The target was bacterial holo-[acyl-carrier-protein] synthase, the enzyme that activates acyl carrier protein by attaching its phosphopantetheine arm. The site was a largely helical surface with both charged and hydrophobic side chains, and the binder was a nanobody (VHH).

Target sequence: MVGVDLVEVGRIRDVASRFGDRFLKRVFTRRELEYCTGRRDPYPHLAARWAAKEAFVKALGAGFGRGIKWKDVELLPGGDRPYLVLSGRASELLGEGRAEVSISHTDSYAVAVVVIFPR

Starting nanobody: QVQLVESGGGSVQAGGSLRLSCAASGQTSGISAMGWFRQAPGKEREGVAALYRISGNTYYADSVKGRFTVSLDNAKNTVYLQMNSLKPEDTALYYCAARRWSDEDDGAFSGYDYWGQGTQVTVSA

Folding the sequences together gives this model.
Amino acid sequence: MVGVDLVEVGRIRDVASRFGDRFLKRVFTRRELEYCTGRRDPYPHLAARWAAKEAFVKALGAGFGRGIKWKDVELLPGGDRPYLVLSGRASELLGEGRAEVSISHTDSYAVAVVVIFPR
Amino acid sequence: QVQLVESGGGSVQAGGSLRLSCAASGQTSGISAMGWFRQAPGKEREGVAALYRISGNTYYADSVKGRFTVSLDNAKNTVYLQMNSLKPEDTALYYCAARRWSDEDDGAFSGYDYWGQGTQVTVSA
Repeated sequence: MVGVDLVEVGRIRDVASRFGDRFLKRVFTRRELEYCTGRRDPYPHLAARWAAKEAFVKALGAGFGRGIKWKDVELLPGGDRPYLVLSGRASELLGEGRAEVSISHTDSYAVAVVVIFPR
Repeated sequence: QVQLVESGGGSVQAGGSLRLSCAASGQTSGISAMGWFRQAPGKEREGVAALYRISGNTYYADSVKGRFTVSLDNAKNTVYLQMNSLKPEDTALYYCAARRWSDEDDGAFSGYDYWGQGTQVTVSA
């Protein structure tokens, strides 16, 4: 199963500007926010995390309305590449499967691809 | 693990201006907001101005709105308070403060974890 999502960085910037930390804390985990706040420009990194969450949900064939929360899908920095940490309903629906992720971004766009390998 | 160092305090006459600076150092990546607080003699500490780091949104106490401006230089991890049209009632010890990301539902002037030593502002009639 494969999911892909492409996100405009400017859209994330606009929503954060209008709704402030309430939006950020609803979508992103503390660890994600700490990482992104440490970047020179946090918005490409926030957009990449948004894209990773959407790509995972698409790869499952599910929506966030099926009990999966945004924060159930966490994208963390790794050594050479980032990795997913799954919790709650996202972890339950993944079951014994394994999810792999890859991201890329520019100043304007972020993309994430998630591949789910069954048991 | 975050150190805050204020500067720019001093004495001015009413109507004057001062600019306060606060340099943050250490593990600043976890800071979600920075702000300025003040405490006058015999009074409780009160929030003056706050700035949210990612959104850029700012908040001010009613008593300083239109006269004070908070700003942030992310590259230098330095927050500023431009104080214009100063009044004797602005006389206080001014503190820089910083807040970490948390799950708590904090208002603009609550939940601050790190505090500077304070810098004195004195406004003569």

All structures were modeled, so every effect on binding is a prediction rather than a measurement. Numbering is sequential along each chain and follows no antibody scheme.

At the start, the binder's CDR2 loop set Tyr52 against target Asp21 and Arg53 against target Thr37. Its Ile54 lay on target Leu24, Tyr43 and Leu46, with a backbone hydrogen bond to Tyr43. Binder Asn57 and CDR3 residues Trp101, Ser102 and Glu104 completed the interface. Each round modified the parent sequence, meaning the best design so far, and was compared with it.

Round 1 made S102E in CDR3, where the serine's backbone hydrogen-bonded to target Lys25. The variant was a much poorer predicted binder. Glutamate kept that bond, so the contacts did not explain the drop, though the longer side chain may have fitted badly.

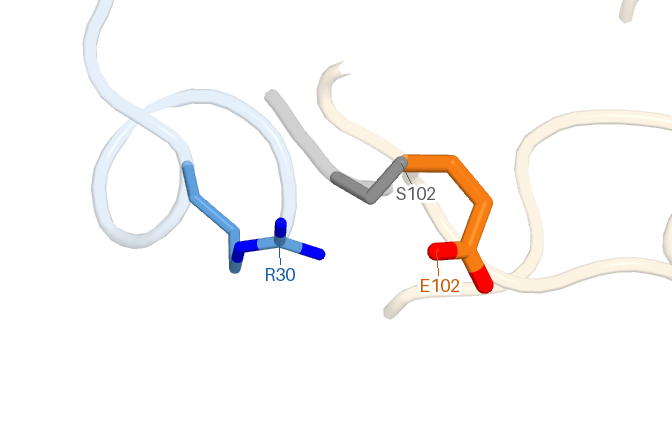
S102E, with the old side chain in gray, the new one in orange and target Arg30 in blue. Dashes in these pictures mark polar contacts in a single prediction; the discussion ignores those that don't recur across predictions.

Round 2 tried R99L, at a CDR3 arginine with no lasting target contact. This gave a better predicted binder, which became the parent sequence. Leucine did not engage the target either, suggesting an indirect effect, perhaps on loop shape.

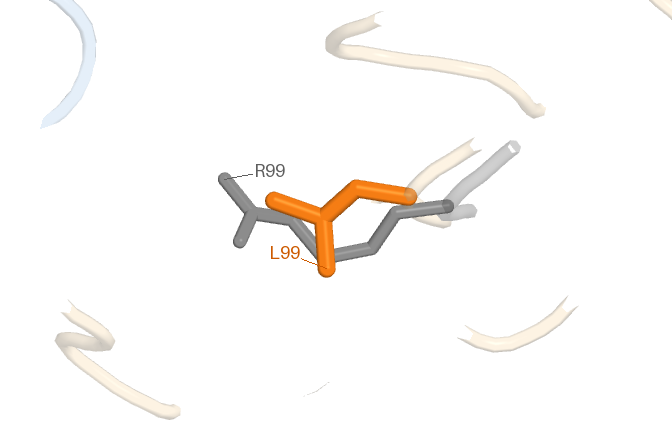
R99L, with no target residue near enough to draw.

In round 3, S55T replaced a CDR2 serine that grazed target Ala16, Ser17, Gly20 and Tyr43. The result was a better predicted binder and was carried forward. Threonine settled against Ala16 and Gly20, its extra methyl group probably filling space beside these small residues.

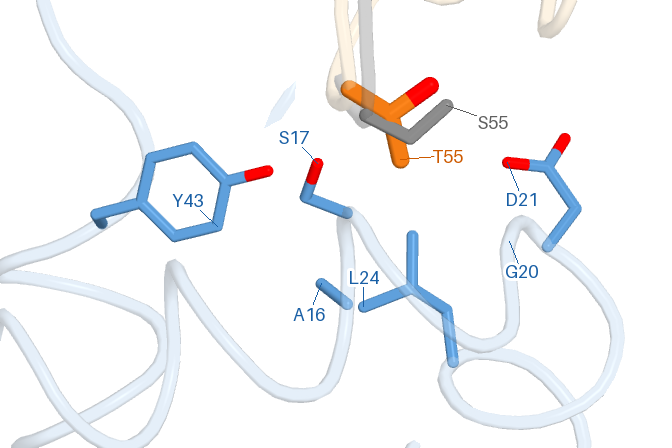
S55T among target Ala16, Ser17, Gly20, Asp21, Leu24 and Tyr43.

Round 4 combined G30Y+S102Q. Gly30 in CDR1 had brushed target Glu34, while Ser102 in this parent lightly touched target Lys25 and Arg30. The pair made a far poorer predicted binder. Tyrosine rested on Glu34 and the glutamine's backbone bonded to Lys25, but binder Asn57 lost its hydrogen bond to target Ser17, and binder Asp105 its salt bridge with target Arg22. Neither substitution could be blamed alone.

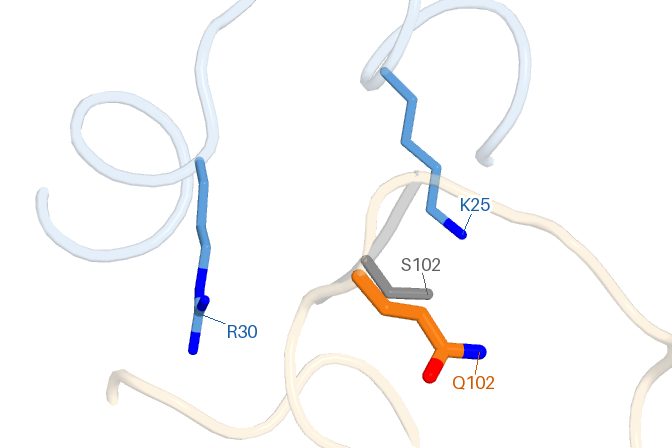
S102Q beside target Lys25 and Arg30.

Round 5 tested N57S at the CDR2 asparagine that hydrogen-bonded to the backbone of target Ser17. A poorer predicted binder resulted. Serine held no stable contact, probably because it was too short to make the bond.

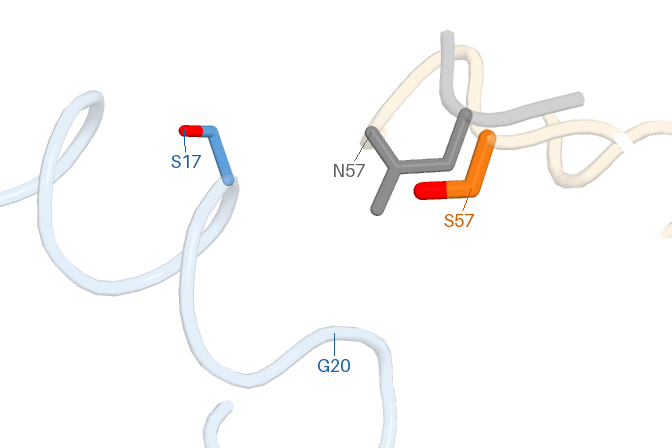
N57S near target Ser17 and Gly20.

Round 6 introduced T55Y+W101Q. Thr55 had sat against target Ala16 and Gly20, while Trp101 spanned target Asp21, Lys25, Leu33 and Glu34 and hydrogen-bonded to Thr37. This was a much poorer predicted binder, with no reliable placement on the target. Crowding at position 55, loss of the tryptophan ring or both could have been responsible.

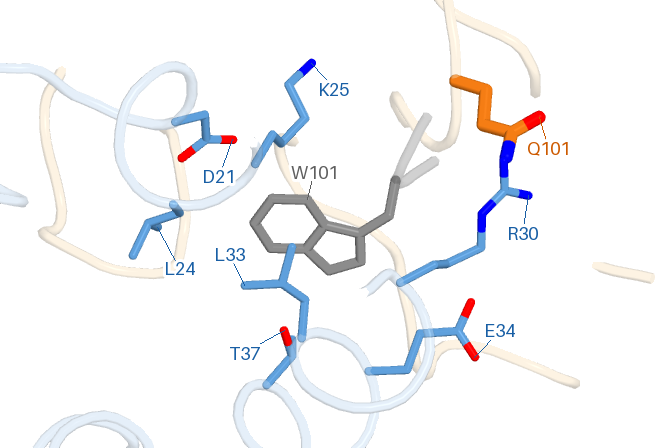
W101Q overlaid on the parent's pose, amid target Asp21, Lys25, Leu33, Glu34 and Thr37.

In round 7, S102Y changed the serine that skimmed target Lys25 and Arg30. The variant was a far poorer predicted binder. Its bound position was too uncertain to assign contacts, but an aromatic ring plausibly needed more room than the site offered.

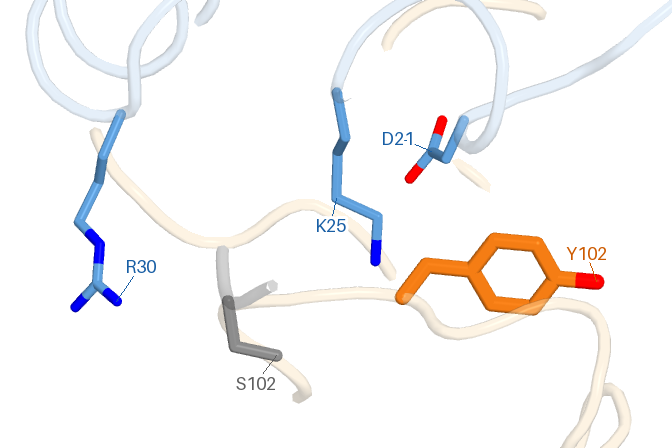
S102Y overlaid on the parent's pose, near target Asp21, Lys25 and Arg30.

Round 8 made W101N alone, replacing the ring that contacted target Asp21, Lys25, Leu33, Glu34 and Thr37. It yielded a much poorer predicted binder that could not be placed with confidence. A small amide can form hydrogen bonds, but probably could not replace tryptophan's broad packing surface.

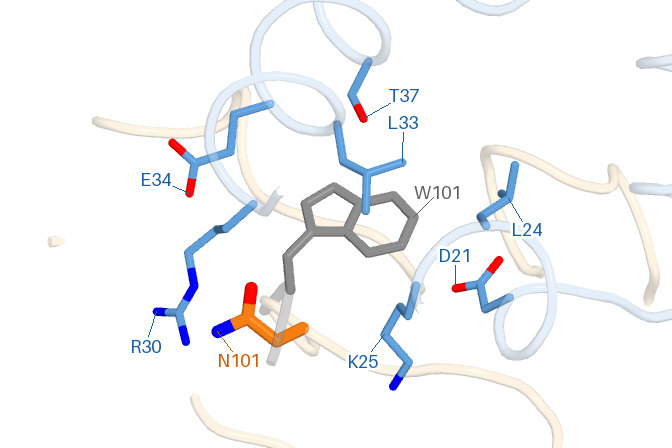
W101N overlaid on the parent's pose, amid target Asp21, Lys25, Leu33, Glu34 and Thr37.

With N57K, round 9 revisited the asparagine bonded to the backbone of target Ser17. Predicted binding was about unchanged, and the parent sequence stayed. Lysine kept the bond and leaned on target Gly20, while binder Asp105 gained packing against target Arg22. Taken with N57S, this suggested that reaching the backbone mattered more than which side chain did so.

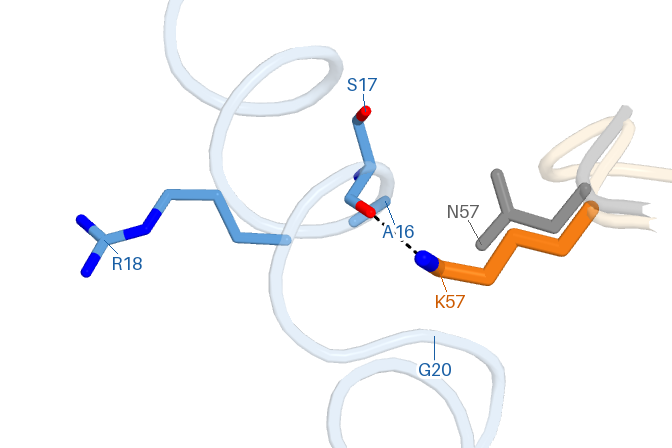
N57K beside target Ala16, Ser17, Arg18 and Gly20.

Round 10 tried T55R at the threonine nestled against target Ala16 and Gly20. The outcome was a far poorer predicted binder. Arginine retained those contacts and added packing and a salt bridge with target Asp21, and binder Arg53 gained contact with target Thr37. However, binder Tyr52 lost Asp21 and binder Asn57 lost its bond to Ser17. The long side chain seemed to gain its contacts at its neighbors' expense.

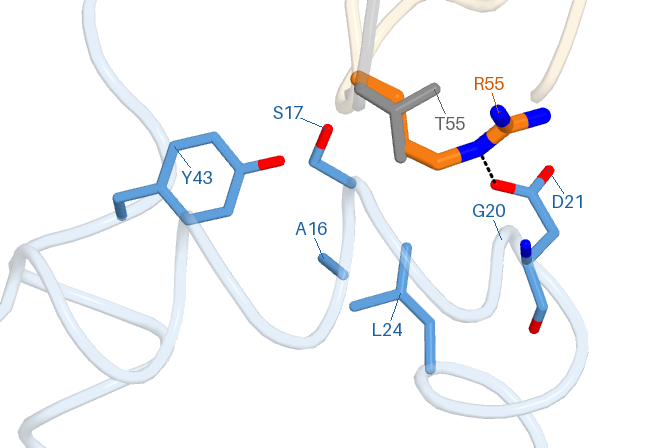
T55R among target Ala16, Ser17, Gly20, Asp21, Leu24 and Tyr43.

Round 11 paired D105G+D113S in CDR3. Asp105 had formed a salt bridge with target Arg22, whereas Asp113 had no persistent target partner. Together they gave a better predicted binder, and both were kept. Neither new residue held a target contact. Binder Asp103 exchanged a salt bridge with target Lys71 for a backbone hydrogen bond to target Lys25, and binder Glu104 lost its own backbone bond to that lysine. The loop may have settled more favorably, but the two contributions could not be separated.

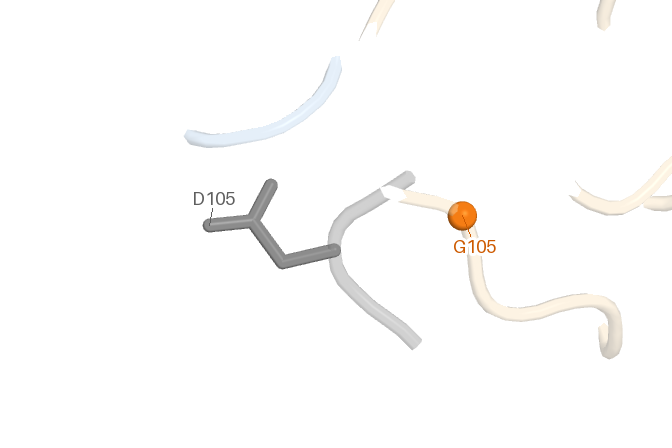
D105G with the old binder overlaid on the new pose and no target residue near enough to draw.

Round 12 applied S29G+G105D. Ser29 in CDR1 had grazed target Glu34 and Thr37, and Gly105 had no regular contact. This variant was a poorer predicted binder. Gly29 only brushed target Leu33, Glu34, Thr37 and Gly38, while the restored Asp105 formed a salt bridge with target Lys25. Aspartate at 105 was thus on the poorer side of two comparisons, although neither isolated it.

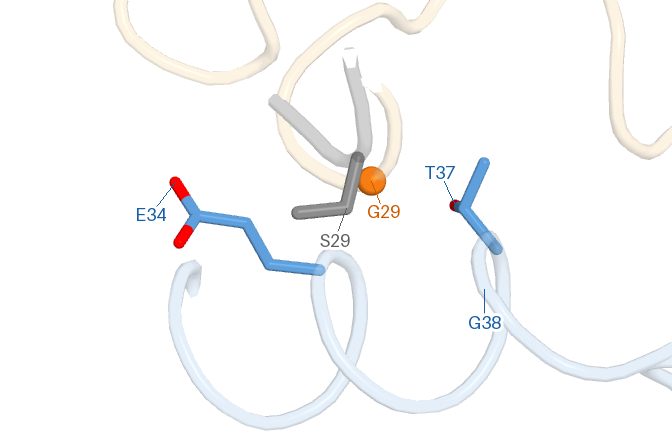
S29G near target Glu34, Thr37 and Gly38.

In round 13, S29R replaced the same serine at the fringe of target Glu34 and Thr37. It was neither a better nor a poorer predicted binder and was not adopted. Arginine lay against target Glu34 and Gly38, but this extra packing apparently added little.

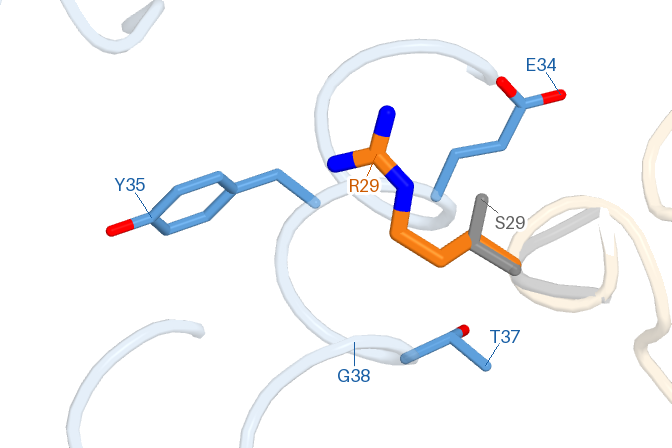
S29R beside target Glu34, Tyr35, Thr37 and Gly38.

Round 14 made R53K in CDR2, where arginine rested on target Thr37. The variant was a comparable predicted binder, so arginine remained. Lysine made only faint contact with Thr37, suggesting that close packing there was dispensable.

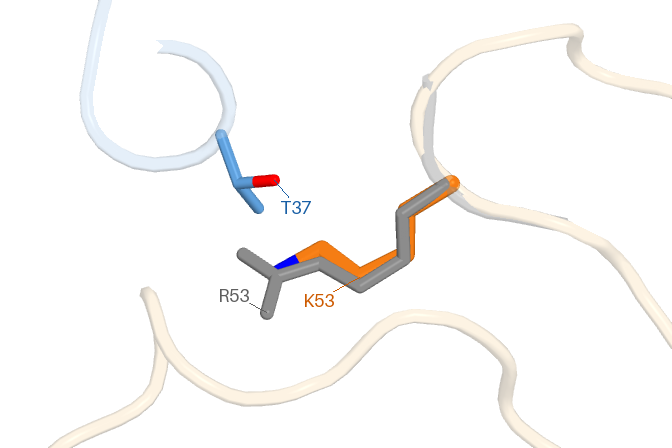
R53K next to target Thr37.

Round 15 tested E104D at a CDR3 glutamate that now formed a salt bridge with target Lys25. Predicted binding stayed about level, and the parent sequence was retained. The shorter aspartate scarcely reached Lys25, while binder Trp101 gained contact with target Leu24. Either the bridge contributed little or the new packing offset its loss.

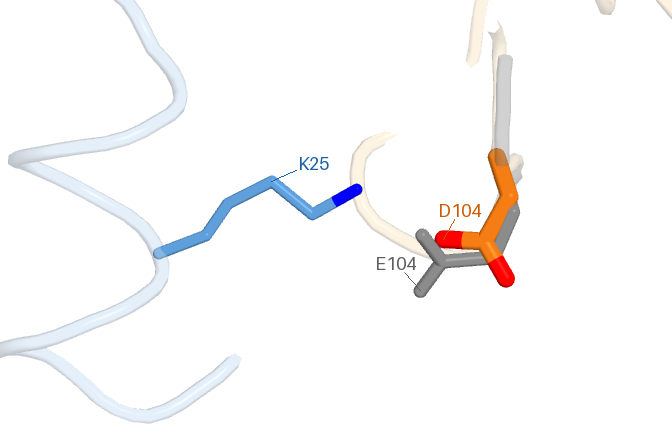
E104D next to target Lys25.

Round 16 combined I31E+S102F. Ile31 in CDR1 had lightly touched target Thr37, and Ser102 now sat against target Arg30. A much poorer predicted binder emerged, with no dependable bound arrangement. The result matched those of other large residues at 102, although I31E may also have contributed.

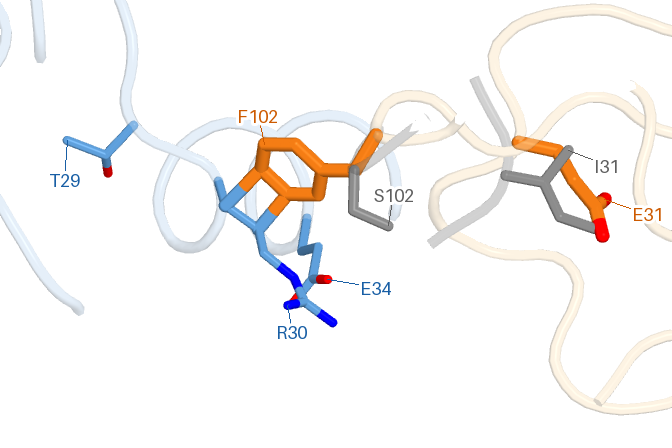
I31E+S102F overlaid on the parent's pose, near target Thr29, Arg30 and Glu34.

The best design overall came from round 11 and carried S55T+R99L+D105G+D113S. It was a far better predicted binder than the starting nanobody, and its interface was modeled with confidence.

Final nanobody: QVQLVESGGGSVQAGGSLRLSCAASGQTSGISAMGWFRQAPGKEREGVAALYRITGNTYYADSVKGRFTVSLDNAKNTVYLQMNSLKPEDTALYYCAALRWSDEGDGAFSGYSYWGQGTQVTVSA

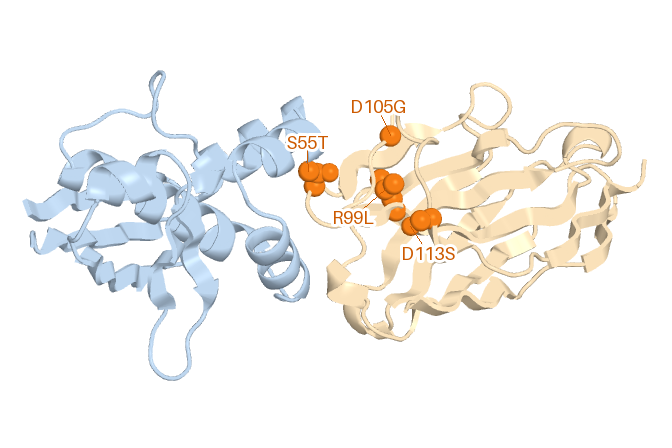
The final complex, with the target in pale blue, the binder in pale orange and side chains that differ from the start as orange spheres.

For this target, the predictions favored an interface carried by CDR2 and CDR3. In CDR3, that meant a broad tryptophan at 101, covering target Asp21, Lys25, Leu33 and Glu34, followed by a small serine at 102 against target Arg30. Binder Asp103 and Glu104 engaged target Lys25, though aspartate served about equally at 104.

In CDR2, they favored a compact threonine at 55 against target Ala16, and a side chain at 57 able to hydrogen-bond to the backbone of target Ser17. Arginine or lysine suited position 53. Binder Tyr52 on target Asp21 and hydrophobic Ile54 on target Leu24, Pro42, Tyr43 and Leu46 also formed the interface, but were never varied. Away from direct contact, the predictions preferred leucine at 99 and the joint replacement of the aspartates at 105 and 113.

The changes to avoid, by these predictions, were shrinking Trp101, enlarging Ser102, shortening Asn57 and putting a bulky residue at 55, even one that gained a salt bridge.